Biochemist: The target is the bacterial ribonuclease VapC: MYLFDTDVITNLLKKMPSPTLIRRLENIRHEDQFITVVTVAEIIYGAEKSHRPEYHLKNLEEILLPTVSVLDFDIRAAYIAGNIRAYLEKAGVLIAWADIQIAAIAMTHDMTLVTGNLKHFSRISGLKVENWLMD

The starting minibinder is: MPPWRIRLEVERDGEVRTRVVRFPRPRDLRAALERAGIDPRDILPRASLERDGEPASPLLAWLLIESLR

Backbone model:
Amino acid sequence: MYLFDTDVITNLLKKMPSPTLIRRLENIRHEDQFITVVTVAEIIYGAEKSHRPEYHLKNLEEILLPTVSVLDFDIRAAYIAGNIRAYLEKAGVLIAWADIQIAAIAMTHDMTLVTGNLKHFSRISGLKVENWLMD
Amino acid sequence: MPPWRIRLEVERDGEVRTRVVRFPRPRDLRAALERAGIDPRDILPRASLERDGEPASPLLAWLLIESLR
């Protein structure tokens, strides 16, 4: 099961999609593809700032949300995120709170986080991470 | 026979028509629409995407359709 980081989604929309990312998405089952509410919020934000908010919101609502699984930041993830943040802070490691939340959600569900920033997320012990934007 | 197929609704001059376009690879989608005479600005929401007769990955389908406009 795979949880996709917001940066992966943003990368796909800005540029020519990575051939590696396309190939991997073609080869995994749709029920194994997950995003978080953090990513949904970013998509809505981008839609509201666009020239055509209604078009992008409808695509989200009618194409993506009915078929992709969206994970909440719930109480289990909150405990994990708080522990990660305290640990990283004591170690002097700076990782954005939103990234810690995404990592915690992935760990709550024992999922592999797909990200373009492997070095960044590898600082979180116990997190399974893969980079599908390179190679 | 190209393995990718997109089904979309196109609105022009108040008329809605269903169009089906085939293409060899995801990166060829825009060129295939151009060859079919489809203006991305006329595409209505709720397109669908298949590869080899099966529904494409939801995330991939959304990303490709979203990128058209």

Structural biologist: All structures and outcomes here are computed predictions, untested by experiment.

Biochemist: How does L44W, in a binder loop, fare?

Structural biologist: The calculation disfavors it. Leucine only grazes target Y55, and with tryptophan the binder cannot be placed reliably. So slight a contact does little to explain the result.

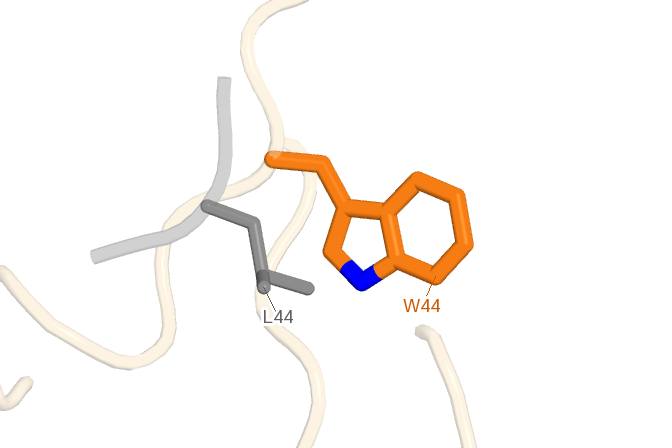
L44W, with the old side chain gray and the new orange; target residues, blue elsewhere, are too distant to appear. Dashes in these pictures mark polar contacts in a single prediction; the discussion ignores those that don't recur across predictions.

Biochemist: What about P26I in the binder's first helix with W62R in its second?

Structural biologist: The pair is disfavored. P26 rests against target I22, while W62 sits among target I9, I43, N59, I63 and L64. The mutant has no dependable binding mode. A charge in that largely hydrophobic pocket is a plausible cause, but the substitutions aren't separated.

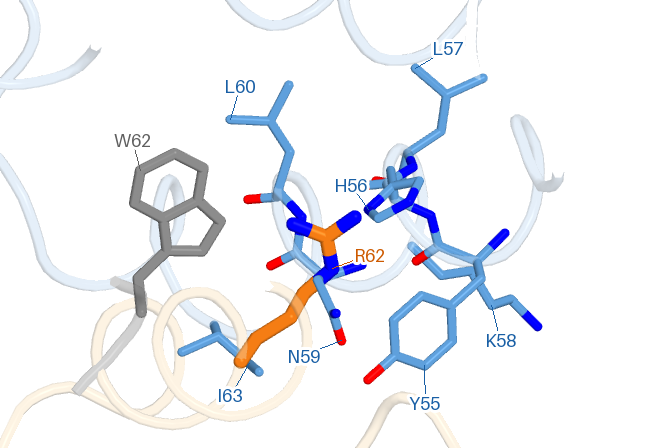
W62R laid onto the earlier pose, near target Y55, H56, N59, L60 and I63.

Biochemist: And A56G, in the loop before the binder's second helix?

Structural biologist: The calculation is essentially indifferent, so the parent sequence stays. Alanine has no consistent partner, and glycine only brushes target H30. A salt bridge appears between binder R46 and target E62, without evident benefit.

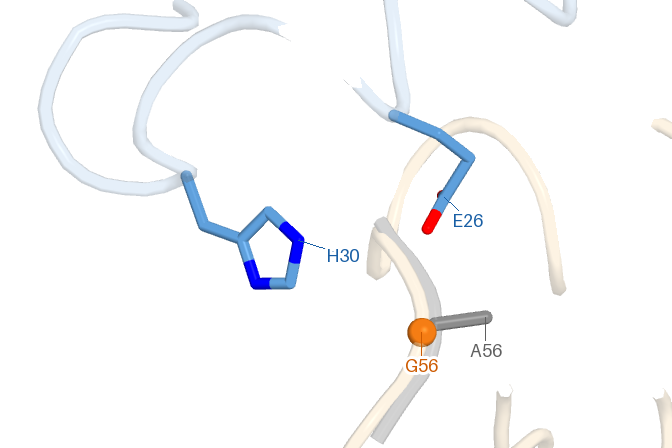
A56G beside target E26 and H30.

Biochemist: Suppose the loop substitution I43Y comes with I65Q in the second helix?

Structural biologist: That mutant is disfavored. Binder I43 skims target Y55 and I65 leans on target I63; afterward, the binder's placement is uncertain. Polar glutamine may suit that hydrophobic neighbor poorly, though either substitution could be responsible.

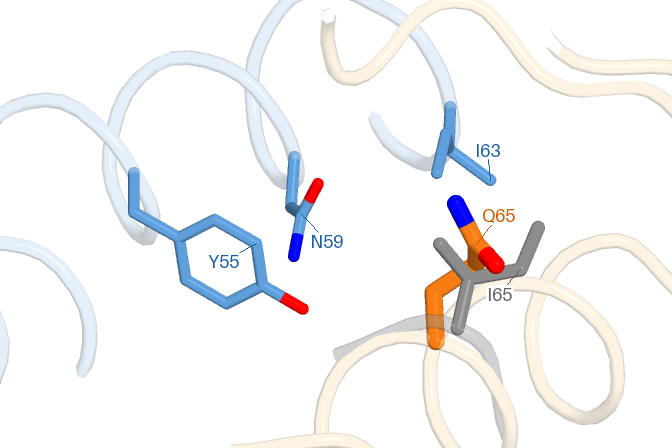
I65Q with target Y55, N59 and I63.

Biochemist: What do W4M, in the first strand, and the loop substitution S57T do together?

Structural biologist: They are disfavored. Binder W4 lies against target E26, while S57 touches target L25 and hydrogen-bonds to Q33. No reliable arrangement emerges for the mutant. Threonine keeps the hydroxyl, but its extra methyl might crowd the site, or losing the tryptophan ring might matter.

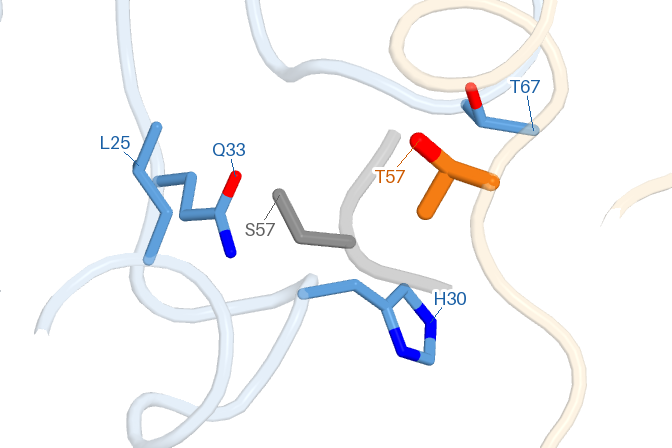
S57T laid onto the earlier pose, among target L25, H30, Q33 and T67.

Biochemist: How about R41M, in a binder loop?

Structural biologist: It is neither favored nor disfavored. Arginine hardly reaches target R52, whereas methionine settles against it, and binder P45 gains contact with target N59. Removing a like charge seems to offer little here.

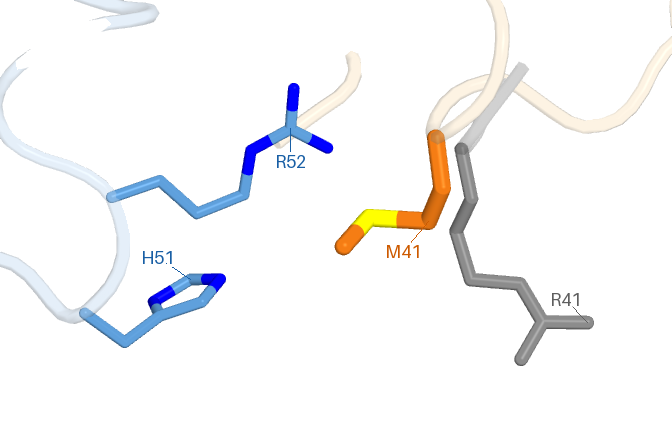
R41M near target H51 and R52.

Biochemist: What happens with W62F in the second helix?

Structural biologist: It comes out about level with the parent sequence. Phenylalanine keeps target I43, N59 and L64, loses I9 and I63, and picks up L60. Elsewhere, new contacts include binder R46 pairing with target E62. A smaller aromatic ring apparently serves this pocket adequately.

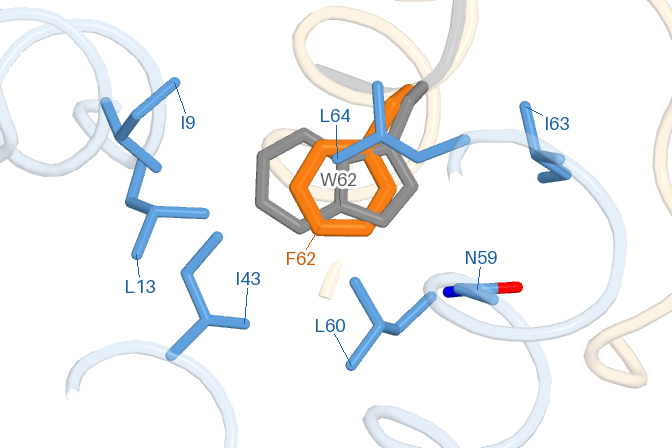
W62F among target I9, I43, N59, L60, I63 and L64.

Biochemist: And shortening that earlier loop residue, with R41A?

Structural biologist: The calculation has no real preference. Alanine, like arginine, only grazes target R52. With methionine also tolerated, this position probably contributes little.

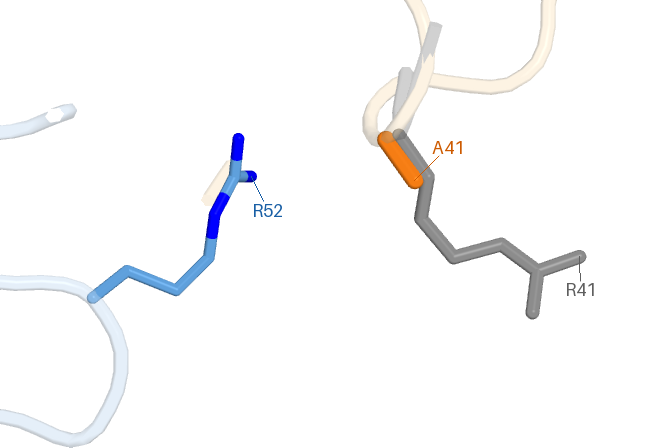
R41A beside target R52.

Biochemist: What does L59P do, early in the second helix?

Structural biologist: It is disfavored, leaving the starting sequence as the parent. Leucine nestles against target F4 and L25, while the proline mutant finds no convincing fit. Proline has less hydrophobic reach and restricts the backbone, and either could matter.

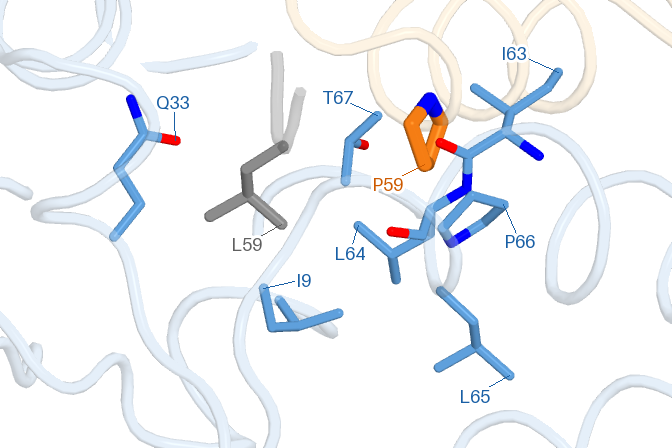
L59P laid onto the earlier pose, near target I9, Q33, L64 and T67.

Biochemist: What if A56G is combined with L63A in the second helix?

Structural biologist: The calculation strongly favors this mutant, which becomes the parent sequence. Binder L63 touches target I9 and L12; alanine keeps only L12. Position 56, previously without a partner, makes a backbone hydrogen bond to target H30. Binder W4, P45 and W62 gain contacts with target I22, E62 and L13, respectively.

Since A56G alone changes little, L63A appears important, by itself or together with glycine. Perhaps the smaller side chain lets the helix seat better.

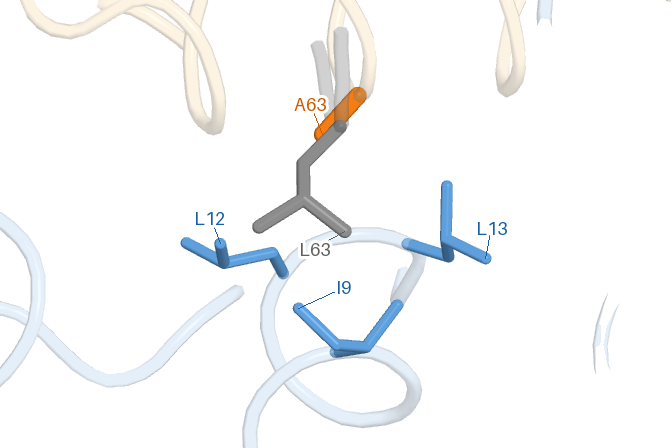
L63A facing target I9, L12 and L13.

Biochemist: From there, how do W62F and E66S in the same helix fare?

Structural biologist: They are about neutral, and neither is kept. Phenylalanine gives up target I9, L13 and I63 and adds L60. Binder E66 lies against target L13 and H56 and hydrogen-bonds to H56 and N59; serine retains just the N59 bond. Glutamate therefore looks dispensable.

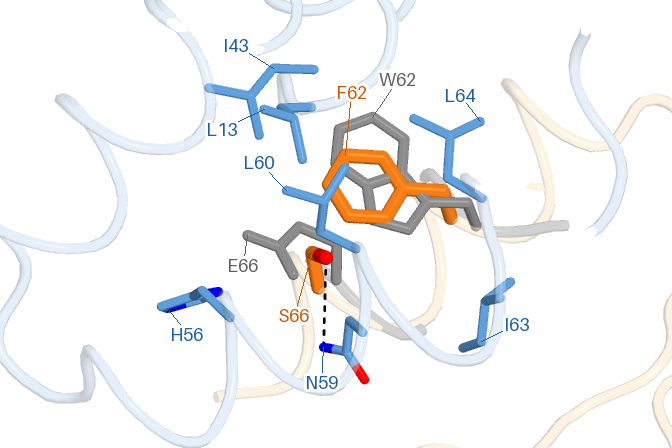
W62F and E66S with target L13, I43, H56, N59, L60 and L64.

Biochemist: And L68Y, at that helix's end?

Structural biologist: It is heavily disfavored. Leucine brushes target Y55, but tyrosine finds no lasting contact. Although binder L59 gains target L64, binder P55 and G56 lose their backbone hydrogen bonds to target H30. The larger ring may shift the binder enough to disturb that distant loop.

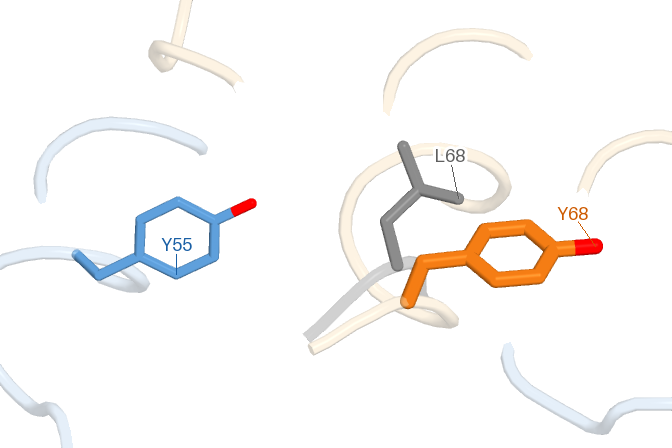
L68Y near target Y55.

Biochemist: What about G56Y in that loop?

Structural biologist: The calculation disfavors it by a wide margin. Glycine's backbone bonds to target H30, whereas tyrosine leaves the binder without a trustworthy placement. Given that alanine and glycine are comparable in the starting sequence, the likely problem is bulk.

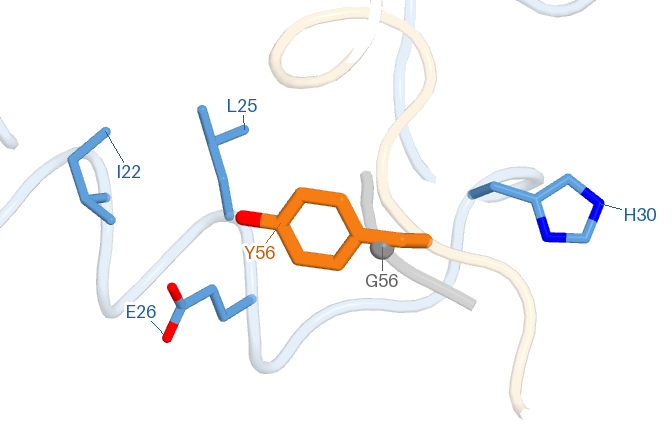
G56Y with target I22, L25, E26 and H30.

Biochemist: How does E66T in the second helix compare?

Structural biologist: It is favored and joins the parent sequence. Threonine loses glutamate's contacts with target H56, keeps the L13 packing and N59 hydrogen bond, and adds a backbone hydrogen bond to target Y55. Its methyl may supply packing that serine lacks, although serine appears only alongside W62F.

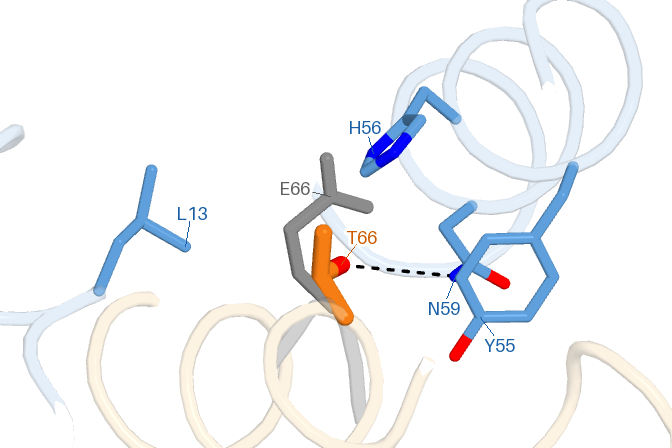
E66T among target L13, Y55, H56 and N59.

Biochemist: And P45K, in a binder loop?

Structural biologist: That substitution is strongly disfavored. Proline rests on target K58 and E62; lysine holds no steady contact, and binder S57 loses a backbone hydrogen bond to target E26. The loop may need proline's rigidity, or target K58 may repel the new charge.

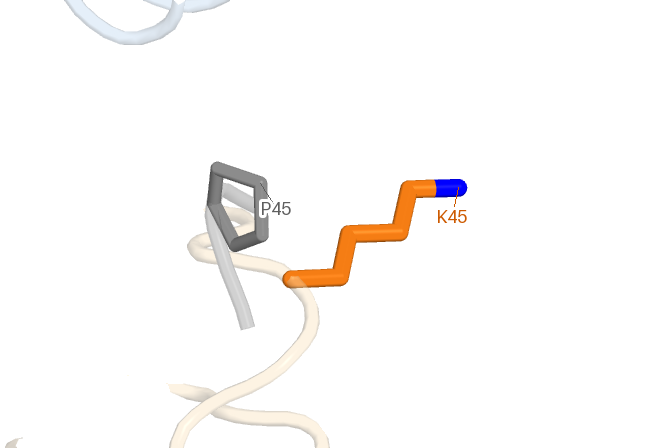
P45K, with the old binder laid onto the new pose and no target residue near enough to draw.

Biochemist: What does A61L in the second helix do?

Structural biologist: The calculation favors it, and it is kept. Alanine scarcely reaches target I63, while leucine packs against it, plausibly extending the hydrophobic interface. Binder T66 also gains contact with target H56 while losing its backbone bond to Y55.

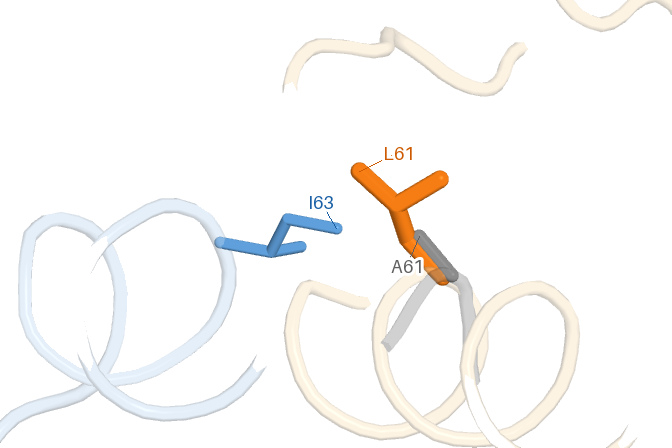
A61L beside target I63.

Biochemist: Which sequence ranks best overall?

Structural biologist: The one carrying A56G, A61L, L63A and E66T, strongly favored over the start: MPPWRIRLEVERDGEVRTRVVRFPRPRDLRAALERAGIDPRDILPRASLERDGEPGSPLLLWALITSLR

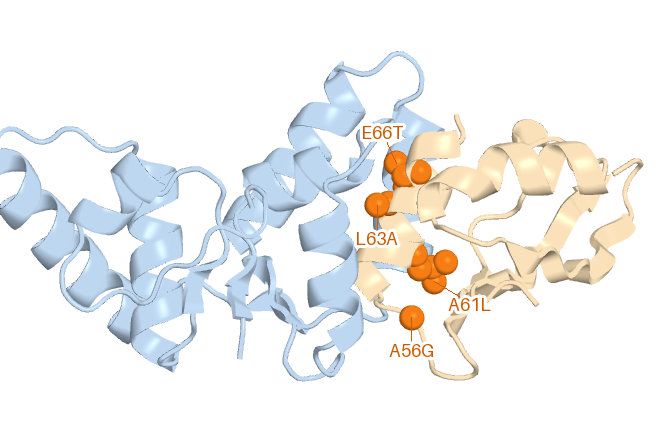
The final complex, with the target pale blue, the binder pale orange and side chains that differ from the start as orange spheres.

Biochemist: So what does this target want from a binder?

Structural biologist: The predictions favor a hydrophobic helix face with carefully matched sizes. Binder L59 meets target F4, I9, L64 and V68, while L61 and I65 cover target I63. Position 62 suits tryptophan or phenylalanine, reaching target I43 and L64. Alanine is preferred at 63, at least alongside G56, and threonine at 66 combines packing with a hydrogen bond to target N59.

In the binder's loops, they favor proline at 45 and a small residue at 56, whose backbone can bond to target H30, while S57 bonds to target Q33. Position 41 is tolerant. They argue against tryptophan at 44, lysine at 45, tyrosine at 56 or 68, and proline at 59. Arginine at 62 and glutamine at 65 also look risky, though that evidence comes only from paired substitutions.